The starting design is a 91-residue minibinder with two helices. Its target is an Actinomycetota protein annotated as a cAMP-binding domain of CRP or a regulatory subunit of cAMP-dependent protein kinases.

Target sequence: MRLACPFVVVDGAAAPLDGRVRAALAASHLRGLPPGLTAALLEGARCVGVSAGDTMHRVGEDERHVELVVRGLVRVHASAPDGRTLTVRYCPLGALIGTLSLYAEPFVMPVTTQAVVDSELLAIRPGVVRGLADRDVRVARALLHELSERATAFAAEIGGSAFSTVRQRVGRHLLDLAAQCQQGPELVAPISQQELADAVGTVREVVVRTLRELRREGVLETGRHGVRILAPERLSAEAFRPPDGWNTGP

Starting binder sequence: NRRRRRIRRFLEYFDIRFFQEFQAIEVARAIIKIARRQLENDRDNGGGGSGDDDDDFRFLDSFERHLDRIERLMRRLLRAIEEFEREIERD

Predicted starting complex, target first:
């Protein structure tokens, strides 16, 4: 008998989840694990749906978690004292959330996670992940690659800030502002085109052209209340893409 | 002025990000330590001698050197940002 994902319990959607879970695993740093080890890793895992705008894990919580993004987009953010939130990263399909929680003692959540769009996550049991990583170096390697990728991406982001395009800066700012102001399923950045130009360090005419390009591509639309983001996953992927040549190791 | 406030917000972002990513490096180093200990225990208990075990030790050593490189880069960038902050404050 072939059981595509026998250990995953979802709210009545076992068959469709199998294909989506497989796609998420293939997009993740778990993709290199043998099927038997993958099955062991996912022992007792549960699929969890999170509505757009909802907080998943709040700063200060102490419950350990490991979650694989199966569908959607998750924002990780920290709060400044003035109430603003600052995005640490966006977690798309295949991202692992919470790997830091596995080895911290005691664990206290240092940031808040929020679903930006309706999202589905595979909640993997932290004790199972930790136990397998401690016993099988292949699981430890997968976690190390995930942690390395985020550190490398951050180093590239710092260096790339001097080389990020206006389009990238506009996309980052719009997505962050829309997610910060989110009160429902819509992602609206309440900002004028002049305010956006000031925020990203350019002139209004450049912002107008940039928004026109993004509108033509179906990524966003403009209106009386600001900029509505139609394709947040595409906007996130492009806006946070490292410049070519960063990390080539001179 | 508005430029100064914008730059200050930008620098606050990097302080938070540096803190988070240094934590990620610390966790990765802990994972390497645990994995190396596990491989040593397997070898001492008579489970070793395969090429896979030697490859695993080489991977961990190579990965630790990679983390050292990333950490050095991050610390140089942090110092450059701190120097930039000092220059702005003198204005």
């Amino acid at each position: 008998m072939r059981l595509a994902c026998p250990f995953v319990v979802v709210d009545g959607a076992a068959a469709p989840l199998d294909g989506r879970v497989r796609a998420a695993l293939a997009a993740s740093h778990l993709r290199g694990l043998p099927p038997g080890l993958t099955a062991a890793l996912l022992e007792g895992a549960r699929c969890v749906g999170v509505s757009a705008g909802d907080t998943m894990h709040r700063v200060g919580e102490d419950e350990r978690h490991v979650e694989l993004v199966v569908r959607g987009l998750v924002r990780v953010h920290a709060s400044a004292p003035d109430g603003r939130t600052l995005t640490v990263r966006y977690c798309p399909l295949g991202a692992l959330i919470g790997t830091l929680s596995l080895y911290a003692e005691p664990f206290v959540m240092p940031v808040t996670t929020q679903a930006v769009v309706d999202s589905e996550l595979l909640a993997i049991r932290p004790g199972v992940v930790r136990g397998l990583a401690d016993r099988d170096v292949r699981v430890a390697r997968a976690l190390l690659h995930e942690l390395s990728e985020r550190a490398t991406a951050f180093a590239a982001e710092i260096g790339g800030s001097a080389f990020s395009t206006v389009r990238q800066r506009v996309g980052r700012h719009l997505l962050d502002l829309a997610a910060q102001c989110q009160q429902g399923p819509e992602l609206v950045a309440p900002i004028s085109q002049q305010e956006l130009a000031d925020a990203v360090g350019t002139v209004r005419e450049v912002v107008v052209r940039t928004l026109r390009e993004l509108r033509r591509e179906g990524v966003l639309e403009t209106g009386r209340h600001g900029v509505r983001i139609l394709a947040p996953e595409r906007l996130s992927a492009e806006a946070f893409r490292p410049p070519d040549g960063w990390n080539t190791g001179p | 002025n508005r430029r100064r406030r914008r730059i200050r917000r930008f620098l606050e972002y990097f302080d938070i990000r540096f803190f988070q990513e240094f934590q990620a490096i610390e966790v990765a180093r802990a994972i390497i330590k645990i994995a190396r200990r596990q491989l040593e225990n397997d070898r001492d208990n008579g489970g070793g001698g395969s090429g896979d075990d030697d490859d695993d030790f080489r991977f961990l050593d190579s990965f630790e050197r990679h983390l050292d490189r990333i950490e050095r880069l991050m610390r140089r960038l942090l110092r450059a940002i701190e120097e930039f902050e000092r220059e702005i404050e003198r204005d």

Both binder helices lie along a helical stretch of the target running from about A140 to I158. On the first, binder I31 nestles among nonpolar side chains, while R17 and E21 form salt bridges with target E157 and R150. On the second, binder F59, F63, I70, M74 and L77 extend the packing. All structures here are computed, so every effect on binding is a prediction rather than a measurement.

## M74F

Q: Does M74F sacrifice binding strength?

A: No, predicted strength is preserved. On the second helix, methionine touches target F154, and phenylalanine also reaches A155 and I158. The wider contact brings no clear benefit, so the starting design remains the current lead.

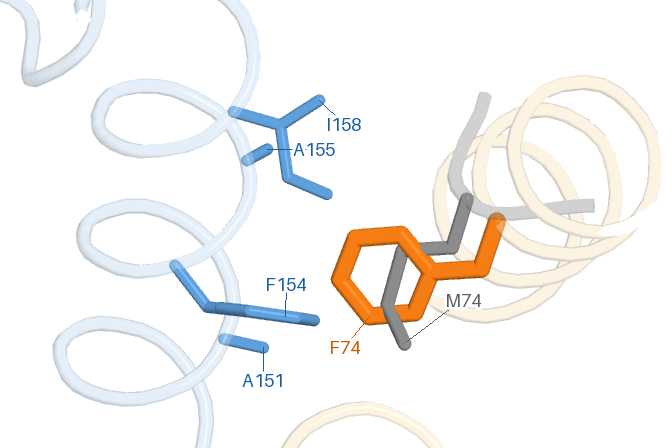
M74F, with the old side chain in gray, the new one in orange, and target A151, F154, A155 and I158 in blue. The close-ups each come from a single predicted structure, whose polar contacts are dashed; only those that persist from model to model count as bonds in the text.

## A35V

Q: What's the effect of A35V on binding?

A: Neutral, by prediction. This first-helix alanine only grazes target V137 and A140, and valine stays just as peripheral while brushing A133. The edit is not kept.

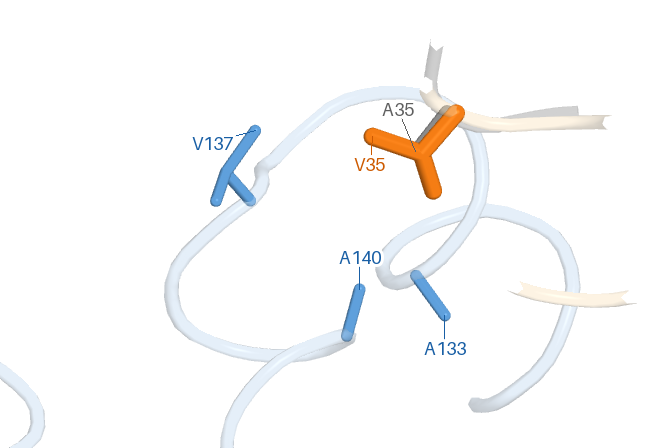
A35V beside target A133, V137 and A140.

## R9Q+Q20Y+E21W

Q: Should R9Q+Q20Y+E21W be considered a gain-of-binding variant?

A: No, predicted binding is about the same. On the first helix, Q9 gives up a like-charge contact with target R84. Binder Y20 adds packing on target L100 and V111 and a hydrogen bond to R150, while binder W21 trades the R150 salt bridge for broader packing. Gains and losses may cancel, and the current lead stands.

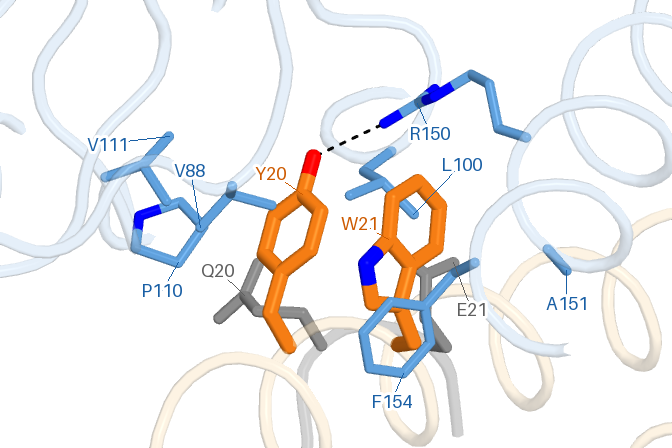
Q20Y+E21W among target V88, L100, V111, R150 and F154.

## L60Q

Q: How does L60Q alter the interaction with the target?

A: The predicted interaction is diminished, and the edit is dropped. Binder L60, on the second helix, only skims target L144, and the variant cannot be placed reliably. Leucine may support the binder's own fold in a way polar glutamine cannot.

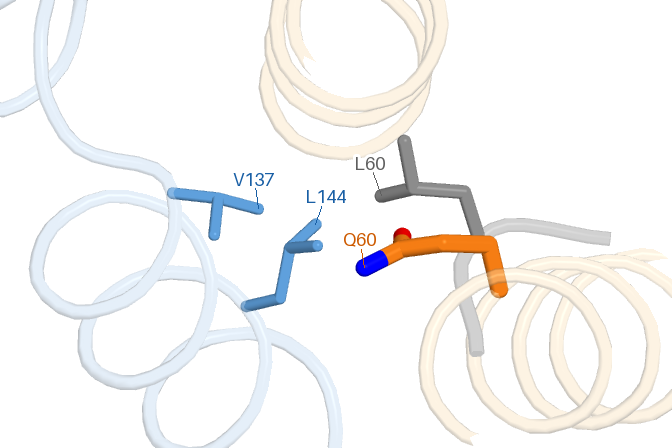
L60Q near target V137 and L144.

## R9M+E12T+L60D

Q: Does R9M+E12T+L60D sacrifice binding strength?

A: Yes, predicted strength falls, and the bound arrangement becomes uncertain. In the current lead, binder R9 rests against target R84 and binder E12 forms a salt bridge with it. Losing that bridge could hurt, as could another polar residue at binder position 60, but the effects cannot be separated. None is kept.

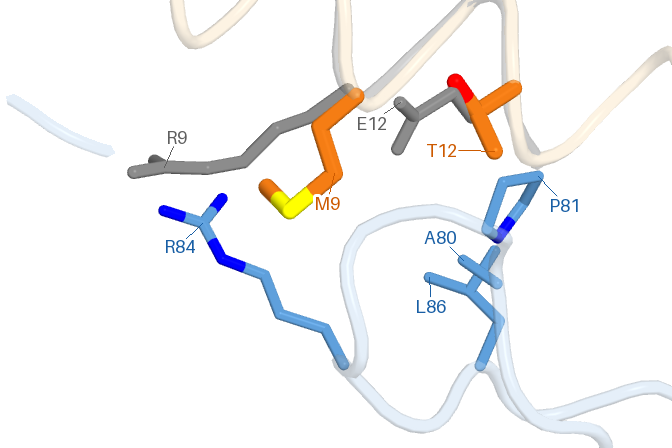
R9M+E12T near target A80, P81, R84 and L86.

## A24F

Q: What does A24F do to binding?

A: Negative, in the model. Alanine on the first helix sits against target R150. A phenyl ring probably has too little room there, though no dependable complex emerges to confirm it. Alanine stays.

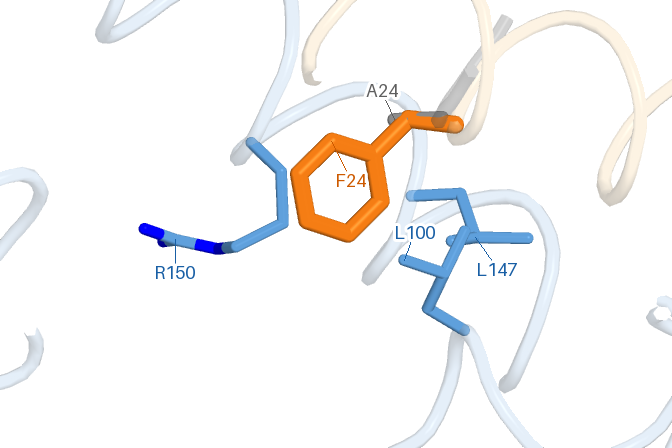
A24F beside target L100, L147 and R150.

## I31D

Q: Should I31D count as a gain-of-binding variant?

A: No, it is predicted to lose binding heavily, and its placement is unresolved. Binder I31 fills a pocket lined by target Y103, A140, L143 and L144. Aspartate would remove that packing and bury a charge, which likely explains the large loss. Isoleucine stays.

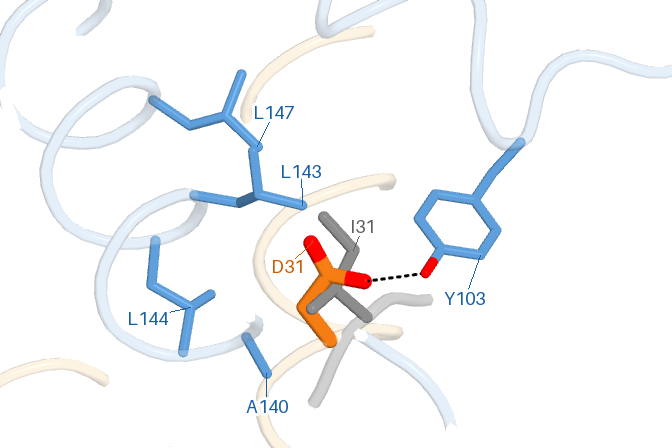
I31D among target Y103, A140, L143, L144 and L147.

## Q20L

Q: How does Q20L change the interaction?

A: The predicted interaction is enhanced. Glutamine touches target V88, whereas leucine also reaches L100 and P110. This nonpolar patch appears to suit leucine, while tyrosine's earlier effect here remains entangled with two other edits. The variant becomes the current lead.

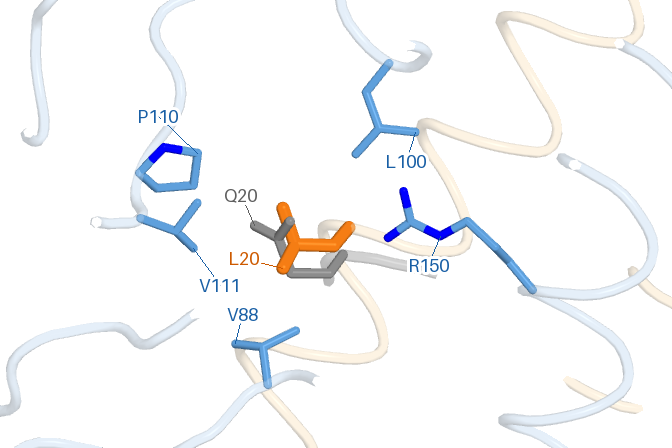
Q20L with target V88, L100, P110, V111 and R150.

## R6K

Q: Does R6K cost any binding strength?

A: No, modelled strength is preserved. Near the start of the first helix, arginine donates a hydrogen bond to the backbone of target D198, while lysine finds no lasting partner. That bond seems dispensable, and the current lead is unchanged.

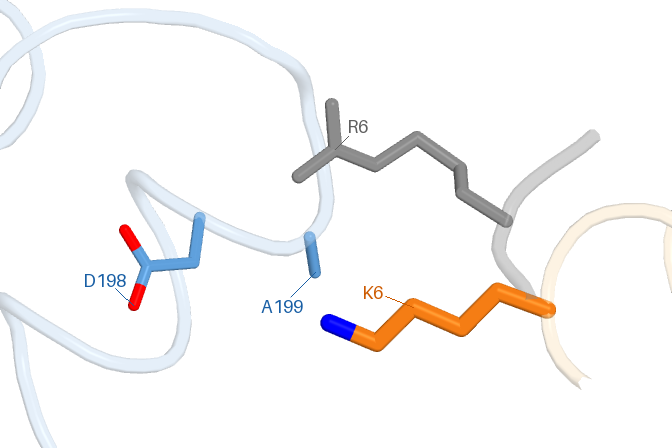
R6K near target D198 and A199.

## Y13D

Q: What's the effect of Y13D on binding?

A: Positive, by prediction. This first-helix tyrosine hydrogen-bonds to target E157 and R172. Aspartate instead forms a salt bridge with target R84 and rests against L86, suggesting that the charge pair is worth more than the old bonds. Y13D joins Q20L in the current lead.

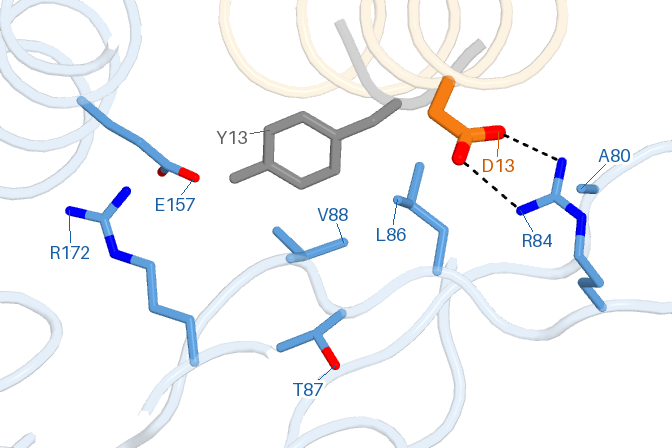
Y13D with target R84, L86, E157 and R172.

## F14L

Q: Should F14L be considered a gain-of-binding variant?

A: Yes, it is predicted to gain binding. On the first helix, phenylalanine meets target F154 and I158, while leucine keeps only I158. The contacts do not explain the gain, although a smaller side chain may fit more easily. The edit is carried forward.

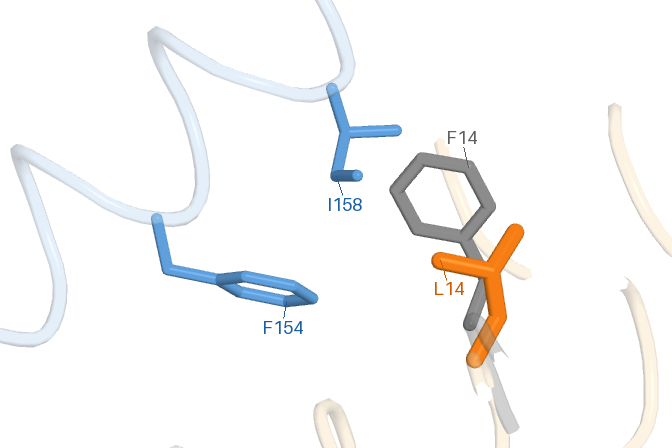
F14L beside target F154 and I158.

## L77I

Q: How does L77I alter the interaction?

A: The computed interaction is diminished. From the second helix, leucine covers target A155, I158 and G159, but isoleucine reaches only I158. Branching next to the backbone probably suits both this surface and the helix less well, so leucine stays.

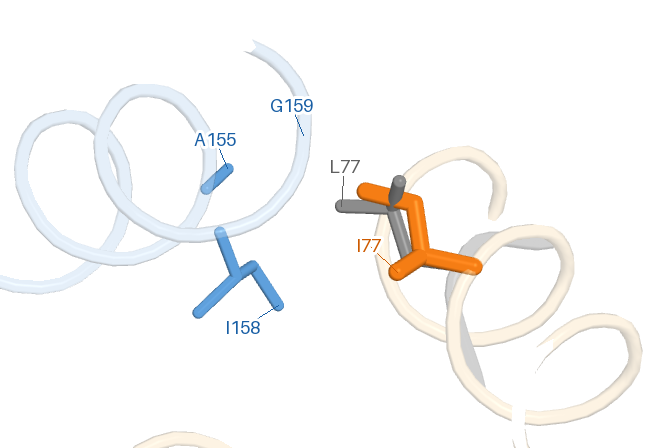
L77I against target A155, I158 and G159.

## Q38Y+D56F+L77V

Q: Does Q38Y+D56F+L77V sacrifice binding strength?

A: Yes, predicted strength drops sharply. On the first helix, Y38 adds a hydrogen bond to the backbone of target R135. On the second, F56 touches target V137, R138 and R141 but forfeits the R141 salt bridge, and binder V77 loses the same contacts as isoleucine did. Either loss may contribute, and the variant is set aside.

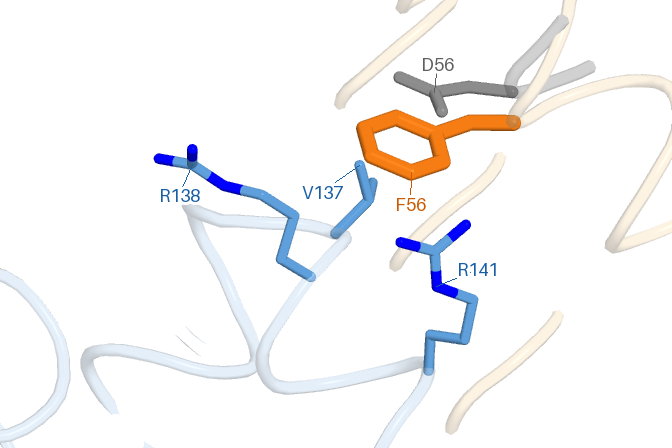
D56F beside target V137, R138 and R141.

## I25F+D56M+F63S

Q: What's the effect of I25F+D56M+F63S?

A: Negative, and the predicted loss is large. Binder F25 firms up a faint first-helix contact with target A151. However, binder M56 cannot pair with the charge of target R141, and binder S63 abandons the ring's packing on target L144, H145 and S148. Both are plausible causes, neither is isolated, and the current lead stands.

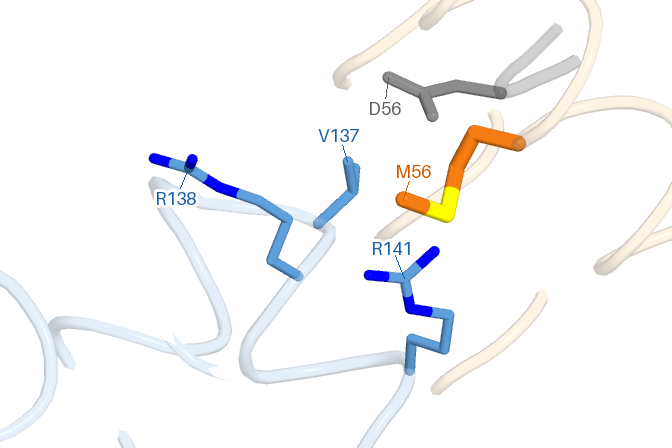
D56M beside target V137, R138 and R141.

## F18I+I70Y+L73R

Q: Is F18I+I70Y+L73R a gain-of-binding variant?

A: Yes, it gains predicted binding. Binder I18 keeps the first helix against target F154. On the second helix, Y70 retains target A151 and exchanges S148 for the loop residue W246, while binder R73 lets go of W246 and only brushes A155. Aromatic packing may help, but no single edit can take the credit. All three enter the current lead.

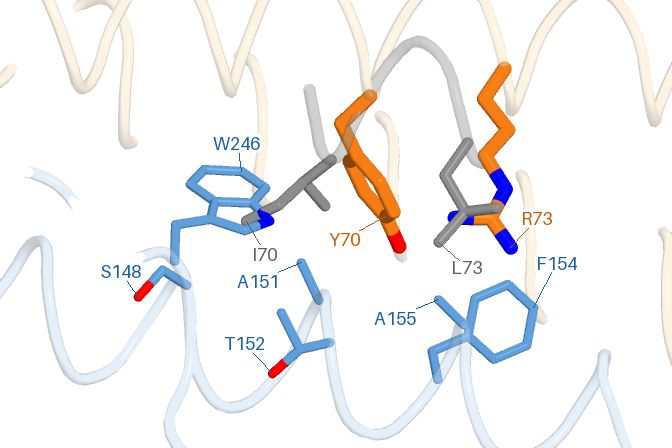
I70Y+L73R with target S148, A151, A155 and W246.

## I81V

Q: How does I81V alter the interaction?

A: It leaves the predicted interaction essentially unaltered. Neither side chain at this second-helix position holds a contact with the target, and the edit is not kept.

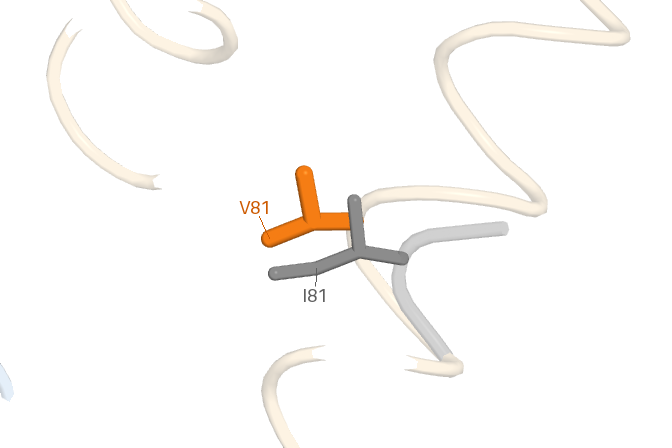
I81V, with no target residue close enough to draw.

## D54E

Q: Does D54E sacrifice binding strength?

A: No, strength is expected to be preserved. The edit keeps a negative charge early in the second helix, where neither residue engages the target. The current lead is unchanged.

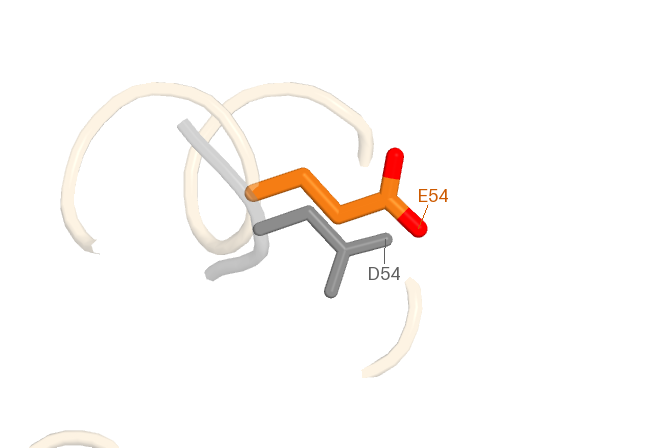
D54E, with no target residue near enough to show.

## The resulting design

The best design carries Y13D+F14L+F18I+Q20L+I70Y+L73R and is predicted to bind far better than the start, with a confidently modelled interface.

Final binder sequence: NRRRRRIRRFLEDLDIRIFLEFQAIEVARAIIKIARRQLENDRDNGGGGSGDDDDDFRFLDSFERHLDRYERRMRRLLRAIEEFEREIERD

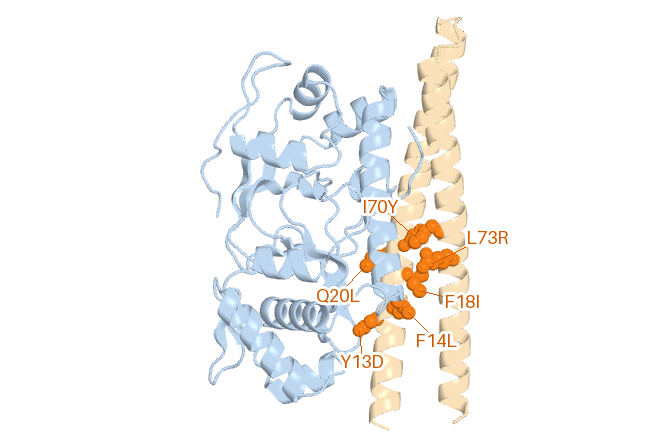
The whole final complex, with the target in pale blue, the binder in pale orange, and side chains that differ from the start as orange spheres.

## What this target wants

The predictions favor a nonpolar binder face whose side chains match the available space. Binder I31 fills the pocket by target Y103 and L144, binder L20 covers the patch around target V88, and binder position 24 stays small. Near target F154 and I158, leucine is preferred to phenylalanine at binder position 14 and to isoleucine at 77. Binder F63 and Y70 both meet target W246, though the evidence for these rings comes from combined edits.

Around that face, the favored design pairs charges: binder D13 with target R84, binder R17 with target E157, binder E21 with target R150, and binder D56 with target R141. Of these, only D13 is supported by a single edit.

The predictions argue against a charge at binder position 31, a bulky ring at 24 and polar residues at 60. More tentatively, they warn against giving up the acid at 56 or the ring at 63. Extra contact alone does not reliably improve predicted binding, and shape and charge appear to matter more.